# Replacements in an antibody Fv against heme-degrading monooxygenase HmoA

The target is heme-degrading monooxygenase HmoA from Breznakia.

Target sequence: MIRHVVMWKLKEDLTPFEREQLMLEFKLNMSNLGPIVEGIVKIEVIVDILDSSNMDMLLISEFESKDALNQYQNHPKHKDATKCLKGMAKIRSCVDYVL

Starting Fv, numbered sequentially along each chain: VH: EVKLVESGGGLVKLGGSLKLSCAASGFTSSYDLDSWVRQTPEKRLELVAAIFRRRGTKYYPDTVKGLFTISRDNAKNTLYLQMSRLKSEDTALYYCTRNPLETTVIFNFEYWGQGTSVTVSS VL: DIVLTQSTSSLSASLGDRVTITCRASQDVDYYISWYQQRPDGTVKLLIYYADNLQSGVPSRFSGSGSGTDYSLTITNLEQEDIATYFCQQNFLFRGPTFGGGTKLEIK

Backbone model:
Amino acid sequence: MIRHVVMWKLKEDLTPFEREQLMLEFKLNMSNLGPIVEGIVKIEVIVDILDSSNMDMLLISEFESKDALNQYQNHPKHKDATKCLKGMAKIRSCVDYVL
Amino acid sequence: EVKLVESGGGLVKLGGSLKLSCAASGFTSSYDLDSWVRQTPEKRLELVAAIFRRRGTKYYPDTVKGLFTISRDNAKNTLYLQMSRLKSEDTALYYCTRNPLETTVIFNFEYWGQGTSVTVSS
Amino acid sequence: DIVLTQSTSSLSASLGDRVTITCRASQDVDYYISWYQQRPDGTVKLLIYYADNLQSGVPSRFSGSGSGTDYSLTITNLEQEDIATYFCQQNFLFRGPTFGGGTKLEIK
Repeated sequence: MIRHVVMWKLKEDLTPFEREQLMLEFKLNMSNLGPIVEGIVKIEVIVDILDSSNMDMLLISEFESKDALNQYQNHPKHKDATKCLKGMAKIRSCVDYVL
Repeated sequence: EVKLVESGGGLVKLGGSLKLSCAASGFTSSYDLDSWVRQTPEKRLELVAAIFRRRGTKYYPDTVKGLFTISRDNAKNTLYLQMSRLKSEDTALYYCTRNPLETTVIFNFEYWGQGTSVTVSS
Repeated sequence: DIVLTQSTSSLSASLGDRVTITCRASQDVDYYISWYQQRPDGTVKLLIYYADNLQSGVPSRFSGSGSGTDYSLTITNLEQEDIATYFCQQNFLFRGPTFGGGTKLEIK
């Protein structure tokens, strides 16, 4: 089982409403992949981040295998789900590890 | 089931003020987007205000920015629209709406009330 | 603002017919189109979201299609309860949502 963790810091020039809309749209899009994409064990976007954080939101996910993770990352539905974030993130960081 | 009931509409003079209420019952989510959508006498639908439950972030189109204020009382599960300096073009049927954000689209209007009528007279 | 044009303001059809209602956006809205039914009593119901997704509890005789600037709502096997006005609505990110002018459907 593979855990896939991604964090983003969003562009600073988004209005408060644009930030809220983007974060919630992305959260819904990624959650909806769970039933659709094979090999996803868990997938969730965390938008309620404590003030001590230096990032704005977090994806936490688990996959059946490294092959499942790779298929997910290349899946057309994943591309559709993530396109709202295109050009909107200042920083993206990712950690993958075996459970 | 979500149920929305608007109140507070009526006849008001040009330049006057009015506060609409929307009592909500049923399921609530921390991610609810609540809105006021009006239908003009010409039958056009227009969003006039929206508020996210999560952080209270508000949206207003330019036509009403600075004139209308959306707010909510979470303890009473009630949405409000304060309207000020009312003009003849504000005459409309005002609907309360809720999107519980269970779909992939933020500005959907999934649940609608029956509407409350506002008439602005000269 | 993104302008939505429903070129047909009124449409008459017979029970059992197939009807198509069109909506054109002033710019590409990337499938961010929803469709609403407003019945004569004023009741409003979401039918379709993200161009072609059927809202829960909506009959399968309703369907949506389109891309770019051109979208449509199709109703098959038209029933008496389908007497209503149908509105398209765009919800493209970072643009305030706007509605089409509506298409009133009547049964002959």

All structures and effects on binding described here are computed, not measured.

## Heavy-chain Tyr31Trp/Phe52Tyr and light-chain Leu93Tyr

Heavy-chain Tyr31Trp/Phe52Tyr with light-chain Leu93Tyr gives far lower predicted affinity than the starting design, which remains the current lead. Originally, heavy-chain Tyr31 lies against target Leu24 and Lys27 and hydrogen-bonds to Asp48, while heavy-chain Phe52 covers target Phe17, Glu20 and Leu24. Light-chain Leu93 meets target Gln21, Glu25 and Cys84. Each replacement adds bulk, so crowding is plausible, but the variant has no reliable modelled placement and the three effects cannot be separated.

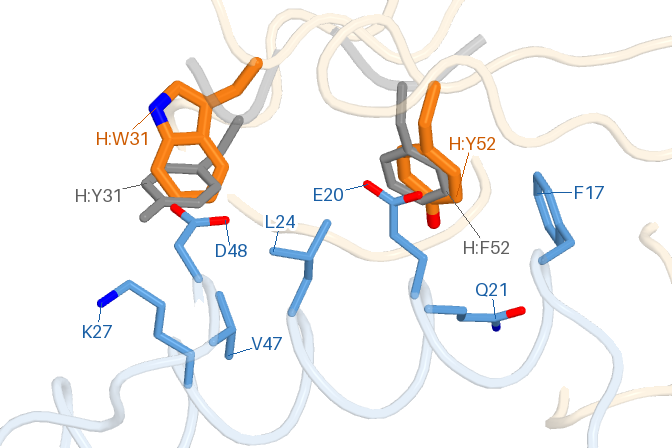
Heavy-chain Phe52Tyr and Tyr31Trp (old side chains gray, new ones orange) are shown with target residues (blue) including Phe17, Leu24, Lys27 and Asp48. Each close-up shows one of several predicted models, with close polar atoms joined by dashes; the text follows the consensus of the predictions, so the two can differ.

## Heavy-chain Phe52Tyr and light-chain Tyr32Trp

Pairing heavy-chain Phe52Tyr with light-chain Tyr32Trp lowers predicted affinity sharply. The first adds a hydroxyl to a ring beside target Phe17 and Leu24, and the second removes the tyrosine that hydrogen-bonds to target Glu25. The new contacts are uncertain. Phe52Tyr is shared with the previous variant, which makes it a suspect without isolating its effect.

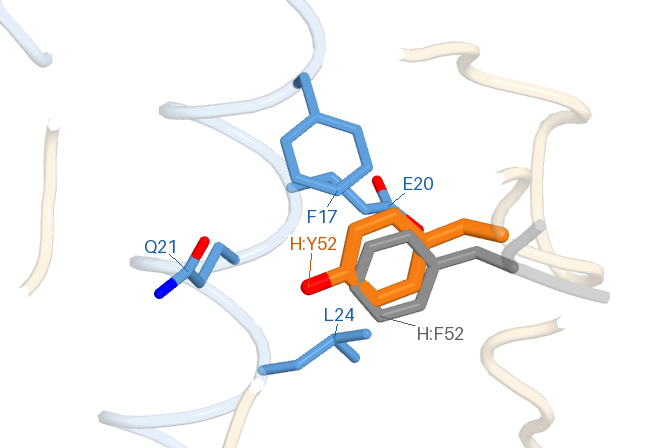
Heavy-chain Phe52Tyr is shown with target Phe17, Glu20, Gln21 and Leu24.

## Heavy-chain Arg55Gly/Thr104Glu

With heavy-chain Arg55Gly/Thr104Glu, predicted affinity is far lower. In the current lead, heavy-chain Arg55 rests against target Glu20, while heavy-chain Thr104 only grazes target Glu25, Leu28, Asn29 and Asn32. Removing a positive charge and adding a negative one may be unfavorable near these glutamates, and glycine may loosen CDR-H2. No dependable model of the complex is available to check either idea.

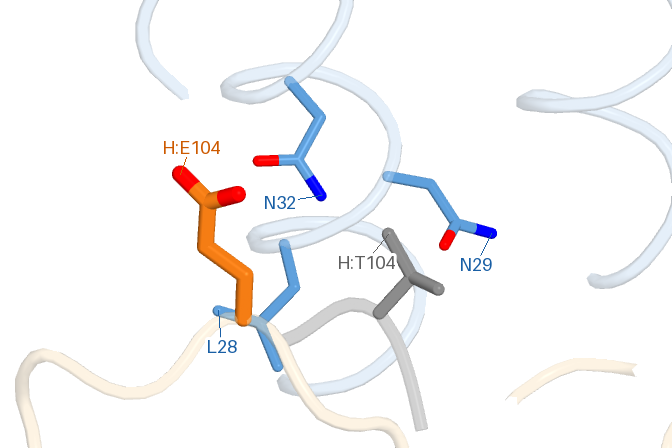
Heavy-chain Thr104Glu is superimposed on the earlier design's pose, beside target Leu28, Asn29 and Asn32.

## Heavy-chain Tyr59Val and light-chain Asp30Glu/Phe94Gly

Heavy-chain Tyr59Val combined with light-chain Asp30Glu/Phe94Gly has much lower predicted affinity. Beforehand, heavy-chain Tyr59 contacts target Phe17, light-chain Asp30 forms a salt bridge with target Lys83, and light-chain Phe94 sits among target Leu14, Glu18, Leu22 and Met88. Glutamate preserves the charge, so losing the two rings seems the likelier cost, although the variant cannot be placed on the target with confidence.

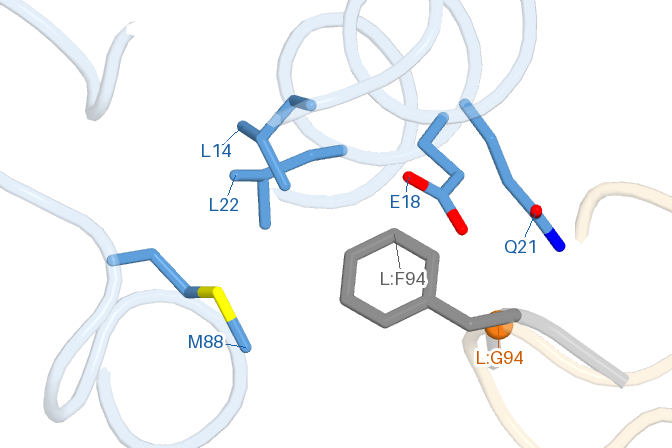
Light-chain Phe94Gly is overlaid on the earlier design's pose, with target Leu14, Glu18, Leu22 and Met88.

## Heavy-chain Phe52Asp

Heavy-chain Phe52Asp alone makes predicted affinity far lower. A short carboxylate replaces the ring that covered target Phe17, Glu20 and Leu24. The resulting geometry is unresolved, but aspartate probably gives up nonpolar packing and may also repel target Glu20.

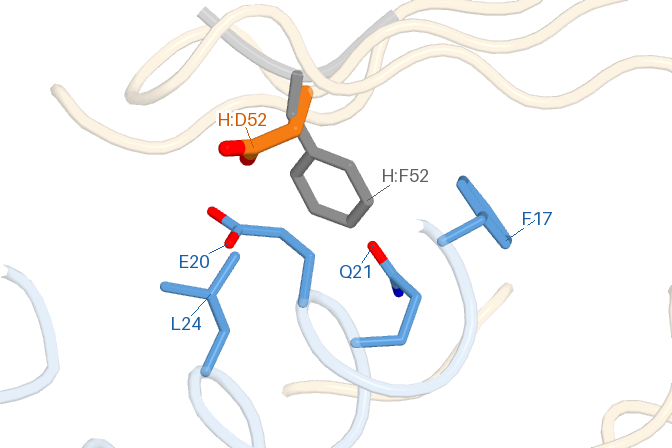
Heavy-chain Phe52Asp appears with target Phe17, Glu20, Gln21 and Leu24.

## Heavy-chain Arg54Phe and light-chain Phe94Lys

For heavy-chain Arg54Phe with light-chain Phe94Lys, predicted affinity is lower. Heavy-chain Arg54 forms salt bridges with target Glu20 and Asp48 and hydrogen-bonds to the target Val47 backbone, none of which a phenyl ring can do. The light-chain replacement puts a charge at a position facing target Leu14, Leu22 and Met88. Either could contribute, and the variant's own contacts are not reliably modelled.

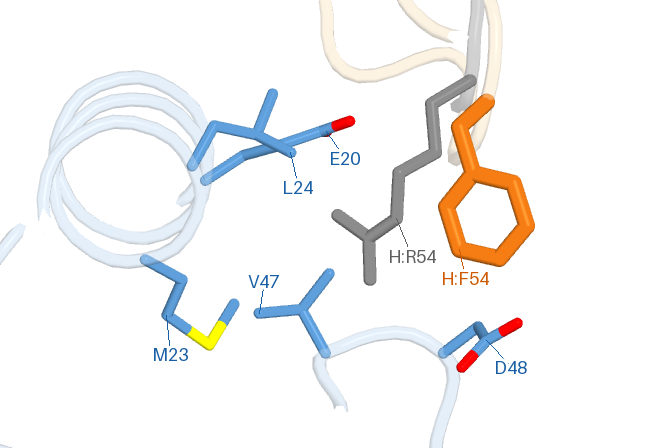
Heavy-chain Arg54Phe is shown with target Glu20, Met23, Leu24, Val47 and Asp48.

## Heavy-chain Arg54Asp

Heavy-chain Arg54Asp lowers predicted affinity, leaving the starting design as the current lead. The arginine's salt bridges give way to a negative charge close to target Glu20. Hydrogen bonds from heavy-chain Tyr31 to target Asp48 and from light-chain Tyr32 to target Glu25 also disappear. Heavy-chain Arg55 takes over the bond to the target Val47 backbone, apparently without making up for the charge reversal.

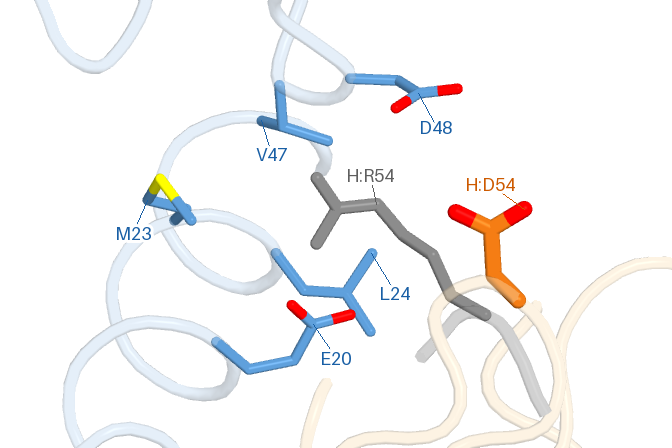
Heavy-chain Arg54Asp appears with target Glu20, Met23, Leu24, Val47 and Asp48.

## Heavy-chain Phe52Asn

Heavy-chain Phe52Asn yields far lower predicted affinity. No trustworthy binding geometry emerges, but asparagine is neutral and similar in size to aspartate, so repulsion alone is unlikely to explain the losses at this position. The hydrophobic ring against target Phe17 and Leu24 appears to be what matters.

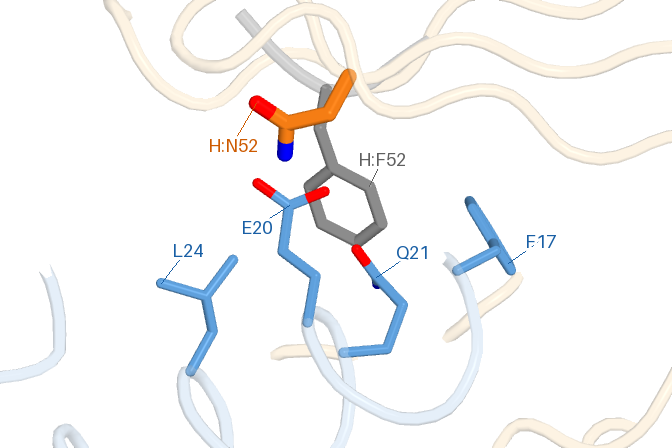
Heavy-chain Phe52Asn is drawn with target Phe17, Glu20, Gln21 and Leu24.

## Light-chain Phe94Leu

Light-chain Phe94Leu gives higher predicted affinity and becomes the current lead. Leucine keeps the contacts with target Glu18 and Met88 while giving up Leu14 and Leu22. Elsewhere, heavy-chain Leu33 now meets target Phe17, and heavy-chain Thr57 hydrogen-bonds to target Glu20. A smaller side chain that is still hydrophobic may let the whole Fv settle more favorably.

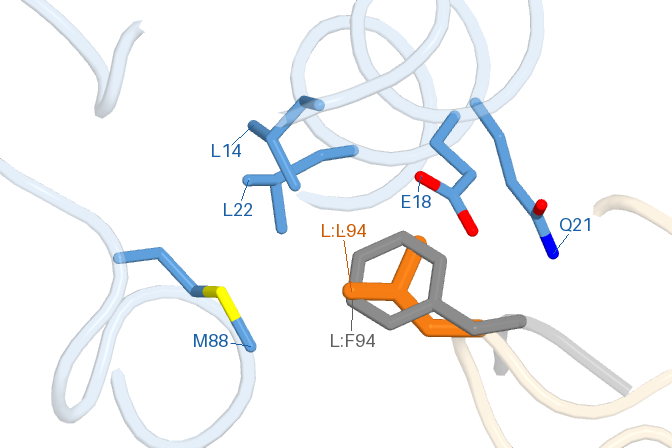
Light-chain Phe94Leu is shown with target Leu14, Glu18, Leu22 and Met88.

## Light-chain Leu94Lys

After light-chain Leu94Lys, predicted affinity is lower than in the current lead, so leucine stays. Lysine still touches target Met88 but loses the contact with target Glu18, forming no salt bridge to it. The site seems to prefer nonpolar packing despite the nearby acid.

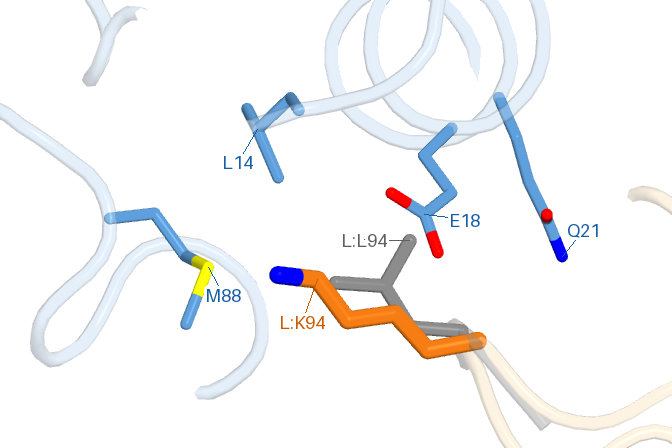
Light-chain Leu94Lys appears with target Leu14, Glu18, Gln21 and Met88.

## Heavy-chain Phe52Glu/Ile106Phe

Heavy-chain Phe52Glu/Ile106Phe has much lower predicted affinity. In the current lead, heavy-chain Phe52 covers target Phe17, Glu20, Gln21 and Leu24. Heavy-chain Ile106 lies against target Gln21, Leu24 and Glu25, its backbone hydrogen-bonding to that glutamate. In the variant the Fv shifts, and both new side chains make only glancing contact. This fits the earlier losses at position 52, although the added bulk at 106 may contribute.

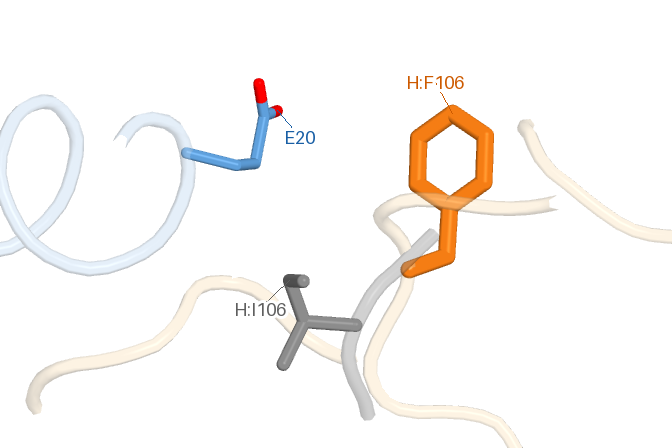
Heavy-chain Ile106Phe is shown near target Glu20, with the old binder superimposed on the new pose.

## Heavy-chain Ala50Trp/Glu102Trp

Introducing heavy-chain Ala50Trp/Glu102Trp lowers predicted affinity greatly. Tryptophan at 50 presses against target Phe17, which alanine only brushed, while position 102 remains marginal beside target Leu28. Meanwhile, heavy-chain Arg55, Ile106 and Phe107 lose their packing against target Glu20, Leu24 and Phe17, respectively. The added bulk may gain its contact by displacing established ones.

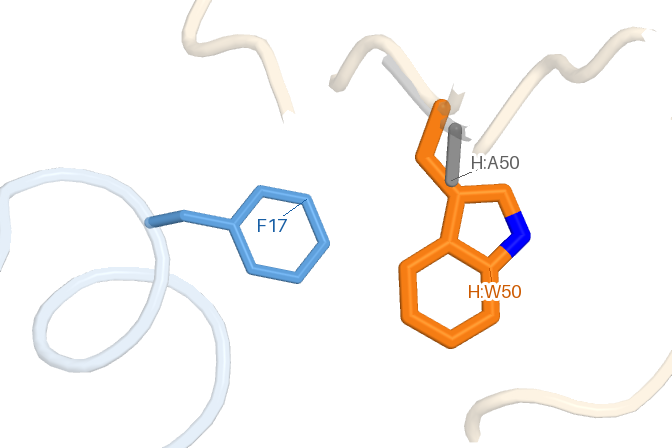
Heavy-chain Ala50Trp is drawn beside target Phe17.

## Heavy-chain Lys58Thr/Ile106Ala

With heavy-chain Lys58Thr/Ile106Ala, predicted affinity is higher, and both replacements join the current lead. Alanine retains the packing against target Gln21 and Glu25 and the backbone hydrogen bond, but no longer reaches target Leu24. Position 58 only skims target Phe17 before and after. Hydrogen bonds from heavy-chain Tyr31 to target Asp48 and from heavy-chain Thr57 to target Glu20 are lost. These contacts do not explain the gain, though they suggest that position 106 needs little side chain.

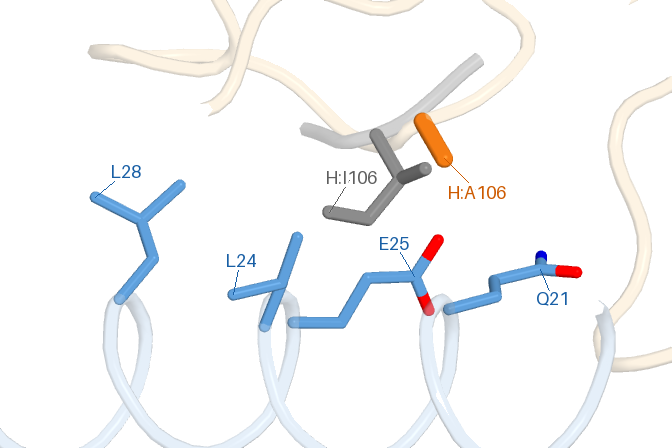
Heavy-chain Ile106Ala is shown with target Gln21, Leu24, Glu25 and Leu28.

## Heavy-chain Ser30Lys/Thr57Ser/Glu102Val

Heavy-chain Ser30Lys/Thr57Ser/Glu102Val has higher predicted affinity, and all three are carried forward. Serine at 30 had no stable target contact, whereas lysine forms a salt bridge with target Asp48. Serine at 57 preserves the packing against target Pro16 and Phe17, and valine at 102, like glutamate, scarcely reaches target Leu28. The salt bridge offers a plausible explanation, but no variant tests it alone.

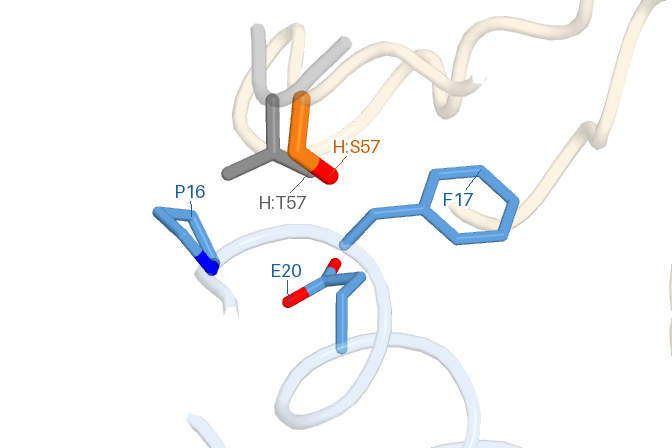
Heavy-chain Thr57Ser appears with target Pro16, Phe17 and Glu20.

## Heavy-chain Thr103Ile/Asn108Ile and light-chain Ile33Leu

Combining heavy-chain Thr103Ile/Asn108Ile with light-chain Ile33Leu gives lower predicted affinity, and the current lead stands. Heavy-chain position 103 stays at the fringe of target Leu28, and the other two make no persistent target contact in either design. Heavy-chain Thr104 gains contact with target Asn32, as does light-chain Leu94 with target Leu22, but heavy-chain Arg55 loses a salt bridge to target Glu20. The effect is probably indirect, perhaps through loop shape.

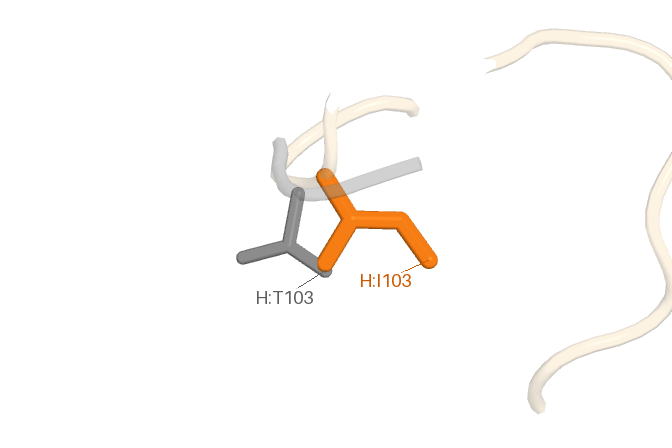
Heavy-chain Thr103Ile is shown with no target residue near enough to draw.

## Heavy-chain Tyr31Leu/Leu33Phe/Leu101Trp

Heavy-chain Tyr31Leu/Leu33Phe/Leu101Trp makes predicted affinity far lower and is not retained. Tyrosine at 31 spans target Leu24, Lys27 and Val47, whereas leucine reaches only Leu24. Phenylalanine at 33 keeps the contact with target Phe17, and tryptophan at 101 keeps target Leu24 and adds Glu25. However, heavy-chain Arg55 loses its salt bridge to target Glu20, and heavy-chain Ser57 leaves target Pro16. Reduced coverage at 31 and crowding by the larger rings could both contribute.

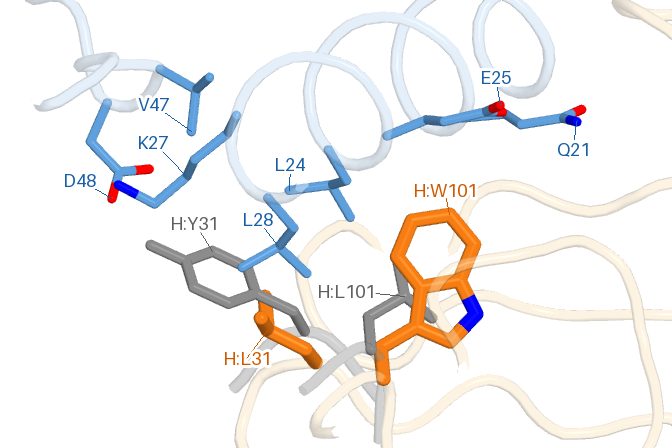
Heavy-chain Leu101Trp and Tyr31Leu are drawn with target residues including Leu24, Glu25, Lys27 and Val47.

## Final design

The best design carries heavy-chain Ser30Lys/Thr57Ser/Lys58Thr/Glu102Val/Ile106Ala and light-chain Phe94Leu. Its predicted affinity is far higher than that of the starting design, and its interface is modelled with confidence.

Final sequence: VH: EVKLVESGGGLVKLGGSLKLSCAASGFTSKYDLDSWVRQTPEKRLELVAAIFRRRGSTYYPDTVKGLFTISRDNAKNTLYLQMSRLKSEDTALYYCTRNPLVTTVAFNFEYWGQGTSVTVSS VL: DIVLTQSTSSLSASLGDRVTITCRASQDVDYYISWYQQRPDGTVKLLIYYADNLQSGVPSRFSGSGSGTDYSLTITNLEQEDIATYFCQQNFLLRGPTFGGGTKLEIK

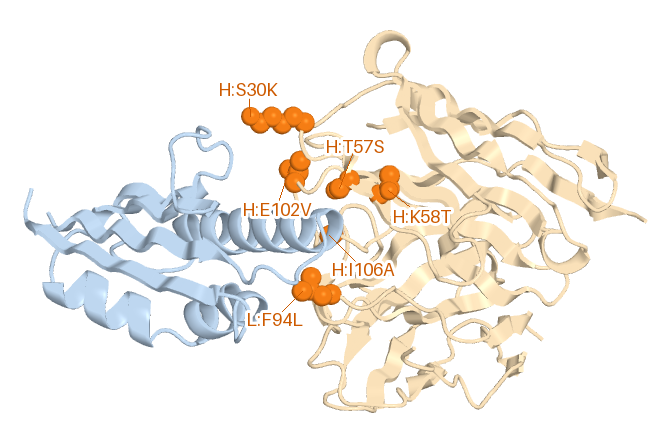
The whole final complex is shown with the target pale blue, the binder pale orange and the side chains that differ from the start as orange spheres.

## What the predictions favor

The predictions favor a hydrophobic center around target Phe17 and Leu24. Heavy-chain Phe52 contacts both and is the best-supported requirement, since every variant that alters it has far lower predicted affinity. Heavy-chain Leu33, Ala50, Ser57, Tyr59 and Phe107 also surround target Phe17, while heavy-chain Tyr31 and Leu101 cover target Leu24.

Beside this center, complementary charges are favored. Heavy-chain Lys30, Arg54 and Arg55 engage the acidic patch of target Glu20 and Asp48. Light-chain Asp30 pairs with target Lys83, supported by light-chain Tyr32 and Tyr50. Near target Met88, light-chain position 94 does better with leucine than with phenylalanine or lysine, and alanine suffices at heavy-chain position 106 against target Gln21 and Glu25.

The predictions disfavor small polar or acidic residues at heavy-chain position 52, a negative charge at heavy-chain position 54, and lysine at light-chain position 94. Larger aromatic residues at the interface also call for caution: although tested only in combinations, they repeatedly accompany much lower predicted affinity, even when they make a new contact.